The target is a bacterial protein containing a CENP-V/GFA domain. Its site spans strands, helices and loops, mixing hydrophobic patches with charged side chains.

Target sequence: MTTRTASCSCGQLRATCAGEPVRVSICHCLECQKRTGSIFAVQARFARDQVVAEGRSTAWTRVGDSGAAATFHFCPVCGSIAYWVMSAAPGFIAVPVGQFADPAFPSPHVSVYDERQHPWAMAAGELAMEHFF

The binder is a nanobody, with this starting sequence: ELQLVESGGGLVQAGGSLTVSCAASGRTSRIFTMAWSRQAPGKERELVAGIEGERYTSYADTVKGRFTISRDNAKNTLYLQMNSLKPEDTAMYYCAAEVYDRGSDDDDAAYWGQGTQVTVSG

Structure prediction before any mutation:
């Protein structure tokens, strides 16, 4: 059984994930770009029972145009986001892939909001991904 | 836009089986995830099962080994096969879909059906 731990920069907020992620995706939407401070987000989705969160978090909820809500948990000490839950996908938890600090973490297989992709922001090599525009 | 319609609910004896289904119509090509949730009287809505694509499944502990979620992408239909039903499985069962919404700057949109009642008598 594989176990991976994502953590904030200061280490006090952690998400321990048992087993493989259900989905690993790239999201180019502008909200993901703003939230991460990067040119896209790379996120892993786990079933809720795969994840044990420890440490203190501050929660922030964003409600989109459809009424779907995402509740983000981030470290109140260092500001790093550690995981979030979404009303559109109850029973799943999303974890930023970068918070595992592991270049061997499974690669994404889905890319969404590709029309908002920075044209210079290409993945190294060829990835077999489904694309959504 | 996207519409979700559940069916197949009904009255069943404890130990029995039932399949509920959810037909999706409209903007179905943008569906990422589909899920079944349920709500019993006086309780909060809870996840039953989720599926991404046709293979990536997740189940609540209370239904693992008894329920099977599946999806036919060609027919845009989600299924929940419920076996070994117990009275505590009595609830309104809701279909949900997570979709990409081209007209939004936000993350995925959520759509919910109206629900189908499953009643398990002991």
């Amino acid at each position: 059984m594989t176990t991976r731990t994502a953590s904030c920069s200061c280490g006090q907020l952690r998400a321990t994930c048992a087993g493989e992620p259900v989905r690993v995706s790239i999201c180019h939407c502008l909200e993901c770009q703003k939230r991460t401070g990067s040119i896209f987000a790379v996120q892993a989705r786990f079933a809720r029972d795969q994840v044990v969160a420890e440490g203190r978090s501050t929660a922030w909820t964003r409600v989109g145009d459809s009424g779907a809500a995402a509740t983000f948990h981030f470290c109140p000490v260092c500001g790093s986001i550690a995981y979030w839950v979404m009303s559109a996908a109850p029973g799943f938890i999303a974890v930023p892939v970068g918070q595992f600090a592991d270049p061997a973490f499974p690669s994404p297989h889905v890319s969404v909001y590709d029309e908002r992709q920075h044209p210079w922001a290409m993945a190294a090599g060829e990835l077999a991904m489904e694309h959504f525009f | 836009e996207l519409q979700l319609v559940e069916s197949g609910g009904g009255l069943v004896q404890a130990g029995g089986s039932l399949t509920v289904s959810c037909a999706a119509s409209g903007r179905t090509s943008r569906i990422f995830t589909m899920a079944w949730s349920r709500q019993a009287p006086g309780k909060e809505r809870e996840l039953v099962a989720g599926i991404e694509g046709e293979r990536y499944t997740s189940y609540a502990d209370t239904v693992k080994g008894r329920f099977t979620i599946s999806r036919d992408n060609a027919k845009n239909t989600l299924y929940l096969q419920m076996n070994s039903l117990k009275p505590e499985d009595t609830a309104m069962y809701y279909c949900a879909a997570e979709v990409y919404d081209r007209g939004s700057d936000d993350d995925d949109a959520a759509y919910w059906g109206q629900g189908t009642q499953v009643t398990v008598s002991g």

Numbering runs sequentially along each chain, not by an antibody scheme. Every structure here is computed, and every effect comes from comparing modelled interfaces rather than from measurement. Each design is built on the best so far, called the reference.

Tyrosine 100 to arginine with arginine 102 to lysine, both in CDR3, is predicted to bind worse than the start. In the reference both residues touch target Phe133, and Tyr100 also meets target Tyr113 and hydrogen-bonds to target Glu115. The mutant cannot be placed reliably, so the lost ring is only a possible cause.

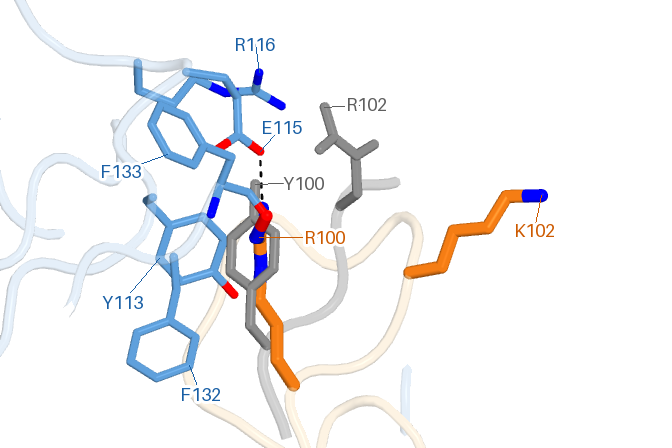
Tyrosine 100 to arginine and arginine 102 to lysine near target Tyr113 and Phe133, with old side chains gray, new ones orange and target residues blue. Throughout, dashed lines are the polar contacts of just the one model drawn; the description keeps to bonds found in a majority of the models.

Arginine 30 to methionine in CDR1 and glutamate 98 to phenylalanine in CDR3 also worsen predicted binding. The new pose is uncertain, but neither replacement can reproduce the old polar contacts: Arg30's hydrogen bond to the backbone of target Phe133 and Glu98's salt bridge with target Arg45.

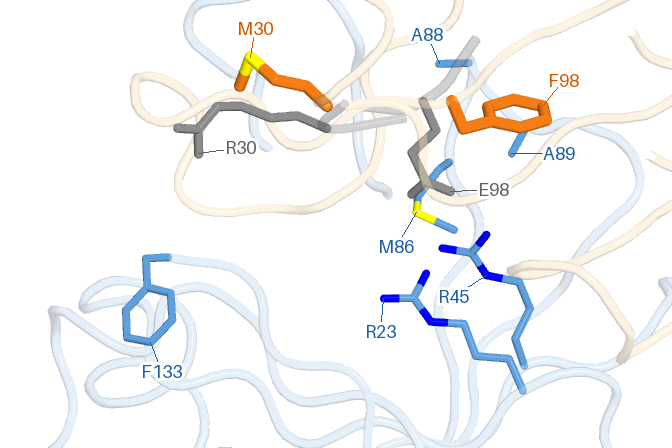
Glutamate 98 to phenylalanine and arginine 30 to methionine, with target Arg45, Ala88 and Phe133.

With glutamate 98 to asparagine and aspartate 107 to asparagine, the design is predicted to bind far worse. These CDR3 acids pair with target Arg45 and Arg62, respectively. No dependable pose emerges, plausibly because neutral amides give up both salt bridges.

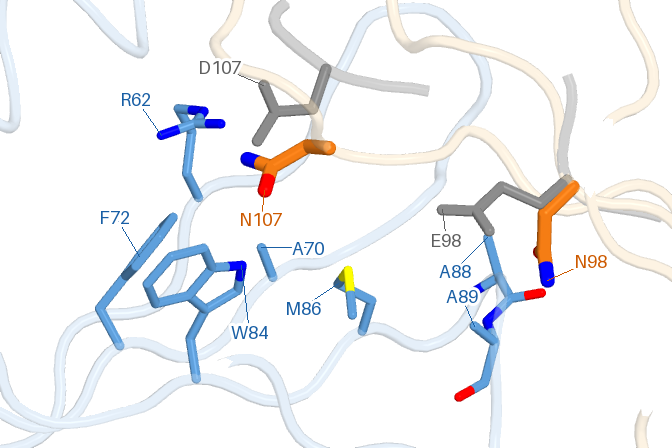
Glutamate 98 and aspartate 107 to asparagine, overlaid on the reference pose near target Arg62 and Ala88.

Arginine 102 to glutamate plus alanine 110 to valine is predicted to bind worse. Ala110, in CDR3, nestles against target Ala68 and Ala88 while its backbone bonds to target Ser66. A branched side chain may crowd this spot, though the mutant's placement is unresolved and the charge reversal could also matter.

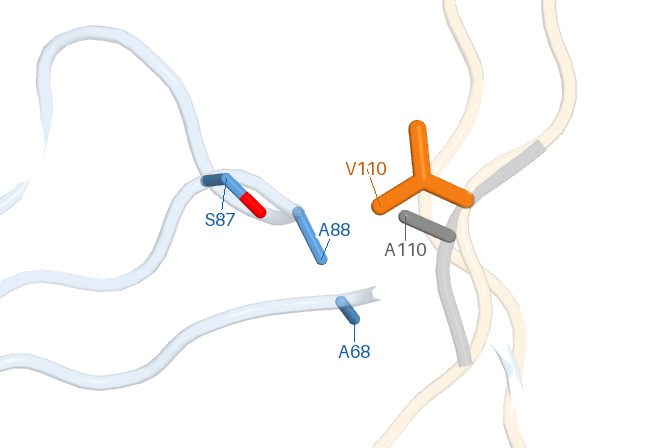
Alanine 110 to valine beside target Ala68, Ser87 and Ala88.

Combining arginine 102 to leucine with aspartate 105 to tyrosine makes predicted binding far worse, leaving the start as the reference. There, Arg102 touches target Phe133 and Asp105 pairs with target Arg116. Losing that CDR3 salt bridge may be costly, but there is no trustworthy pose to check.

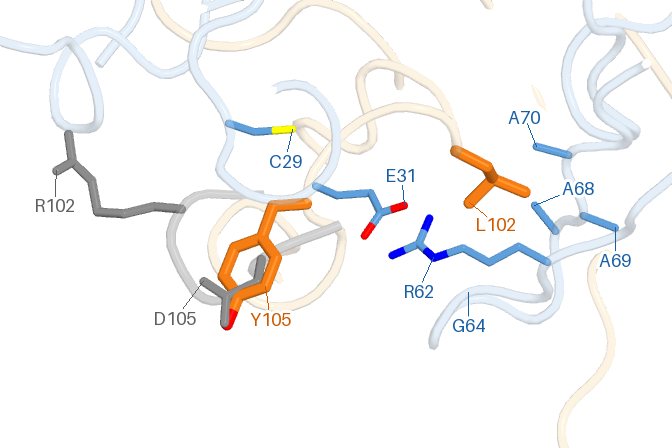
Aspartate 105 to tyrosine and arginine 102 to leucine, with target Cys29, Glu31 and Arg62.

Tyrosine 56 to phenylalanine in CDR2, with aspartate 106 to glutamate in CDR3, is predicted to bind better. Either ring rests on target Val22, so the hydroxyl looks dispensable. Asp106 pairs with target Arg62 but lies near the target's acidic Glu31 and Asp65. The longer Glu106 instead reaches target Cys27, Cys32 and Met86 and hydrogen-bonds to target Gln43. Eased repulsion may contribute, although binder Asp105 now approaches target Glu31. Both mutations enter the reference.

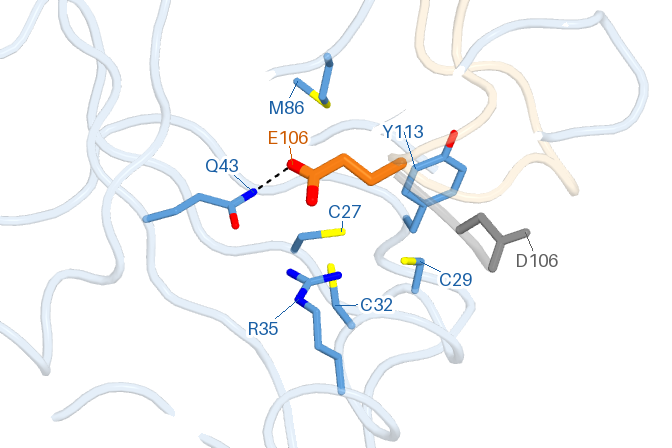
Aspartate 106 to glutamate near target Cys32, Gln43 and Met86, with the old binder overlaid on the new pose.

Alanine 35 to phenylalanine, glycine 103 to asparagine and alanine 110 to valine give a design predicted to bind far worse. In the reference, CDR1's Ala35 meets target Pro90, Gly103 skims target Tyr113 and Arg116, and Ala110 meets target Ala88. All three grow, which suggests crowding, but the resulting geometry is uncertain.

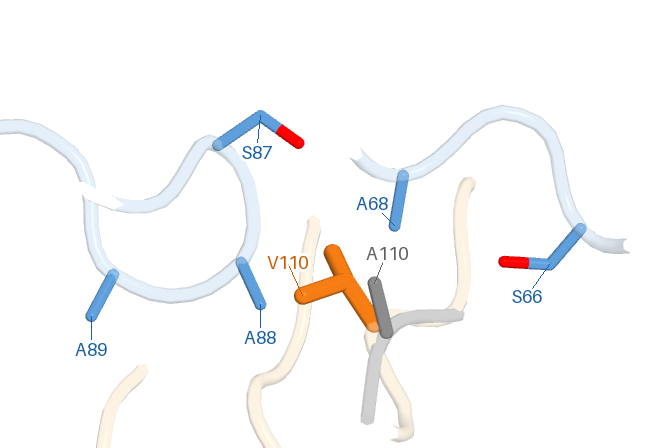
Alanine 110 to valine, overlaid on the reference pose near target Ser66 and Ala88.

Predicted binding is worse with glutamate 52 to aspartate, tyrosine 59 to leucine and arginine 102 to methionine. In CDR2, Asp52 keeps the salt bridges to target Arg23 and Arg45, while Leu59 loses a faint contact with target Arg48. Met102, like the arginine, only grazes target Phe133. These small differences do not clearly explain the result.

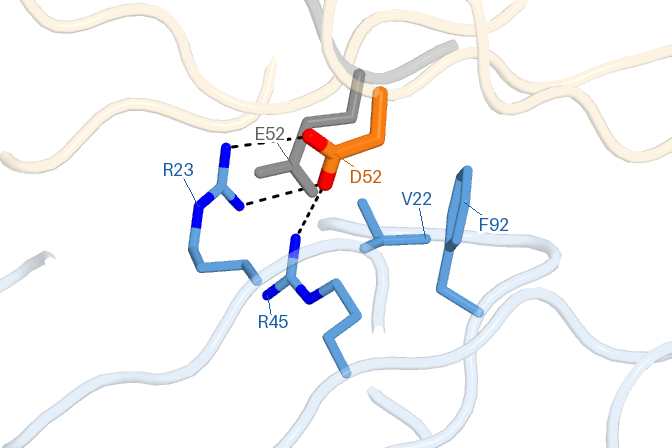
Glutamate 52 to aspartate among target Val22, Arg23, Arg45 and Phe92.

Aspartate 107 to glutamate with alanine 110 to glycine is predicted to bind better. Asp107 pairs with target Arg62, whereas Glu107 pairs with target Arg35, hydrogen-bonds to target Gln43 and touches target Cys32. Gly110 trades contact with target Ala88 for a backbone hydrogen bond to target Ser66. Added reach and flexibility may together help CDR3 settle. Both mutations are kept.

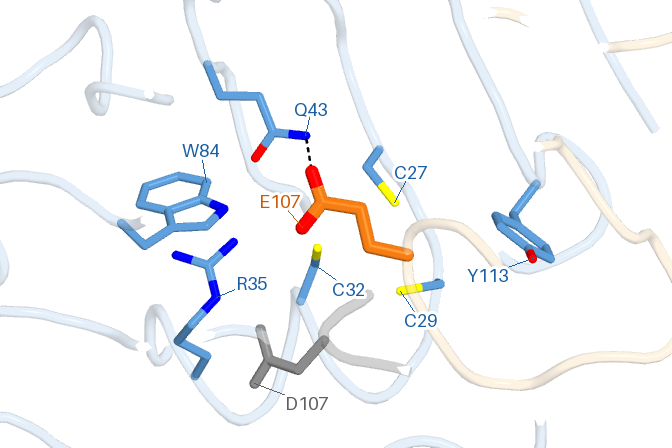
Aspartate 107 to glutamate near target Cys32, Arg35 and Gln43, with the old binder overlaid on the new pose.

The design carrying tyrosine 100 to arginine and serine 104 to tyrosine is predicted to bind far worse. In the reference, Tyr100 lies against target Val112, Tyr113 and Phe132, and Ser104's backbone bonds to target Arg116. A charge probably suits that hydrophobic patch poorly, though without a credible pose the bulk at 104 is equally suspect.

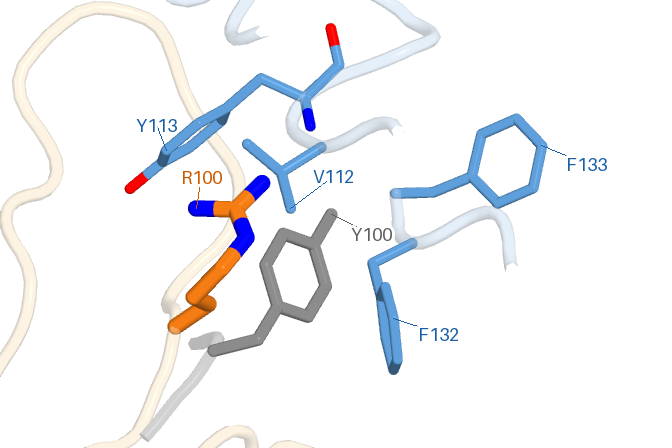
Tyrosine 100 to arginine beside target Val112, Tyr113 and Phe132.

Isoleucine 51 to valine, phenylalanine 56 to leucine and glutamate 107 to methionine leave predicted binding far worse. The smaller CDR2 residues lose a light touch on target Phe92 and the contact with target Val22. Met107 cannot form the salt bridge to target Arg35 and lies along target Arg62 to Gly64 instead. The whole binder shifts, perhaps because two loops lose their anchors together.

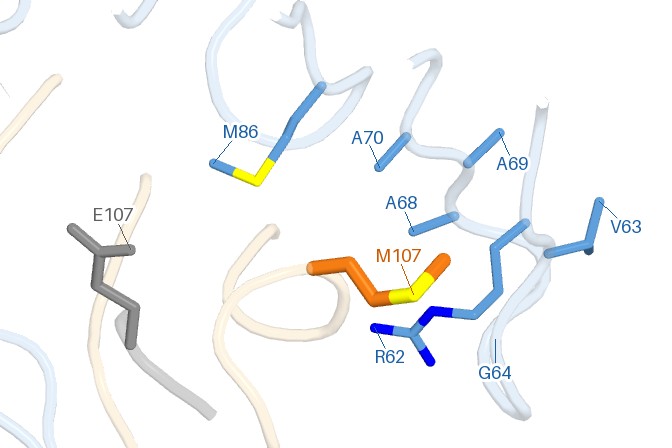
Glutamate 107 to methionine near target Arg62, Val63 and Ala70, with the old binder overlaid on the new pose.

With aspartate 101 to glutamate, aspartate 105 to tyrosine and glycine 110 to leucine, the design is predicted to bind far worse. In the reference, the backbones of 101 and 110 bond to target Tyr113 and Ser66, respectively, while Asp105 engages target Leu30 and Arg116. The mutant has no reliable placement; lost charge at 105 and bulk at 110 are plausible causes.

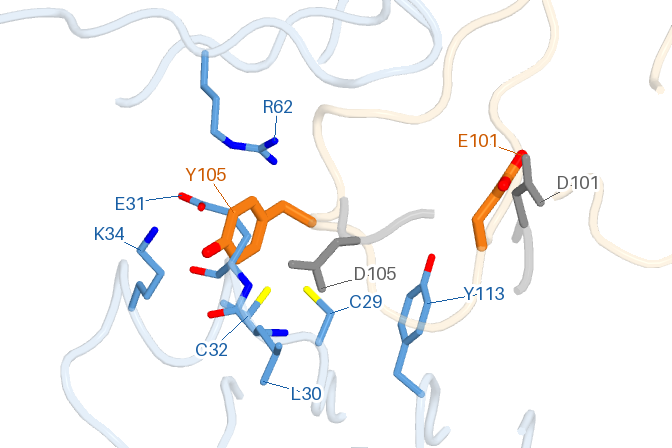
Aspartate 105 to tyrosine and aspartate 101 to glutamate, overlaid on the reference pose near target Leu30 and Tyr113.

Serine 58 to valine, aspartate 108 to glycine and alanine 109 to serine yield a design predicted to bind better. In CDR2, Val58 gives up serine's hydrogen bond to the backbone of target Gly91 but adds hydrophobic contact with target Phe92. Gly108 loses a salt bridge to target Arg45, and position 109 stays peripheral. Glycine may let CDR3 relax, since the backbone of binder Gly103 now bonds to target Glu115 and Arg116. All three mutations carry forward.

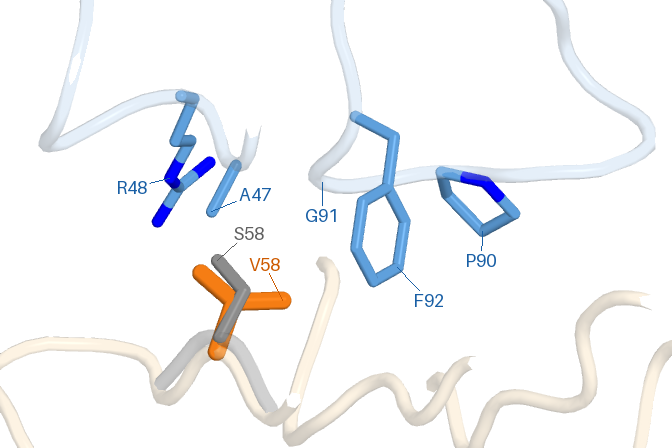
Serine 58 to valine beside target Gly91 and Phe92.

Tyrosine 100 to valine with glutamate 106 to serine is predicted to bind worse. Val100 still touches target Val112 and Tyr113 but lacks tyrosine's hydrogen bond to target Arg23. Ser106 exchanges hydrogen bonds with target Ser66 for one with target Arg62, and binder Gly103 loses its backbone bonds. The shorter side chains may support the loop less well.

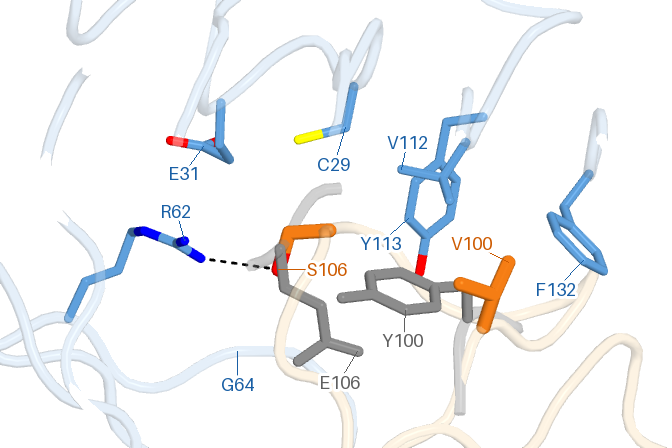
Glutamate 106 to serine and tyrosine 100 to valine, with target Arg62, Val112 and Tyr113.

Pairing tyrosine 100 to arginine with serine 109 to valine makes predicted binding far worse. Arg100 retains contact with target Val112 and Tyr113 but brings positive charge close to target Arg23 and Arg45. Val109 makes the same glancing contacts as serine, so repulsion at 100 is the likelier cause.

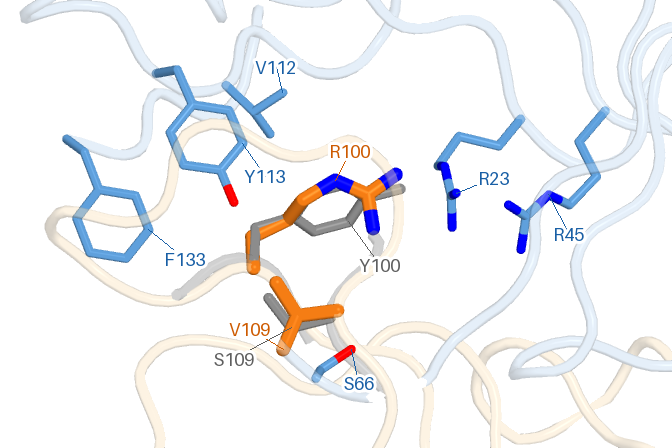
Tyrosine 100 to arginine and serine 109 to valine, with target Arg23, Arg45 and Ser66.

Glutamate 52 to glycine plus tyrosine 100 to phenylalanine is predicted to bind worse. Gly52 forfeits the salt bridges to target Arg23 and Arg45. Phe100 touches target Val112 and Phe132 but has no hydroxyl to offer target Arg23. Both mutations remove partners of that arginine, and their effects cannot be separated.

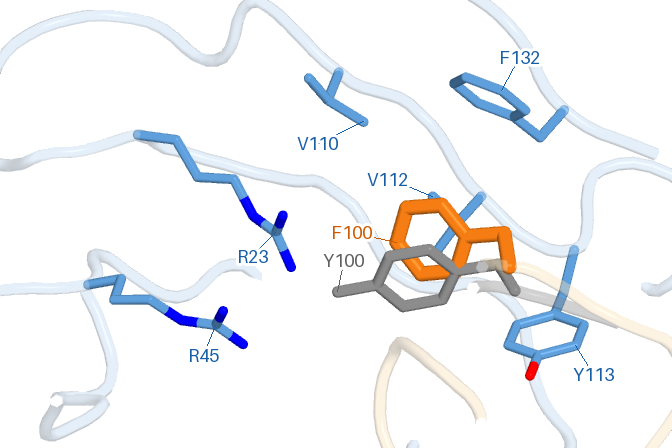
Tyrosine 100 to phenylalanine near target Arg23, Val112 and Phe132.

The best design overall carries Phe56, Val58, Glu106, Glu107, Gly108, Ser109 and Gly110. It is predicted to bind far better than the start, with a confidently modelled interface.

Final sequence: ELQLVESGGGLVQAGGSLTVSCAASGRTSRIFTMAWSRQAPGKERELVAGIEGERFTVYADTVKGRFTISRDNAKNTLYLQMNSLKPEDTAMYYCAAEVYDRGSDEEGSGYWGQGTQVTVSG

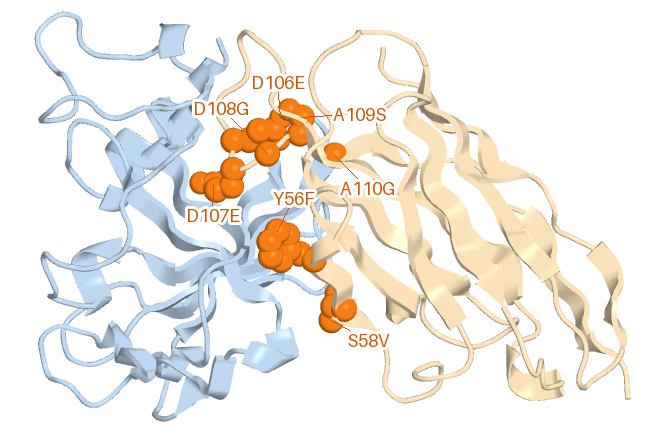
The final complex, with the target pale blue, the binder pale orange and side chains that differ from the start as orange spheres.

The predictions favor a binder that meets this target's arginines with acids: Glu52 and Glu98 for target Arg23 and Arg45, Asp105 for target Arg116, and Glu107 for target Arg35 and Arg62. Binder Glu106 adds hydrogen bonds to target Ser66. Tyrosine suits position 100, offering a ring to target Val112 and Tyr113 and a hydrogen bond to target Arg23. Hydrophobic contacts complete the interface, with binder Phe32 against target Val110 and Phe132, Phe56 against target Val22, and Val58 against target Phe92. Small residues are favored at binder positions 108 to 110.

Because mutations always come in groups, each preference is an inference. With that limit, the predictions argue against positive charge at 100, bulk at 110, and removing the acids at 52, 98 and 105 to 107.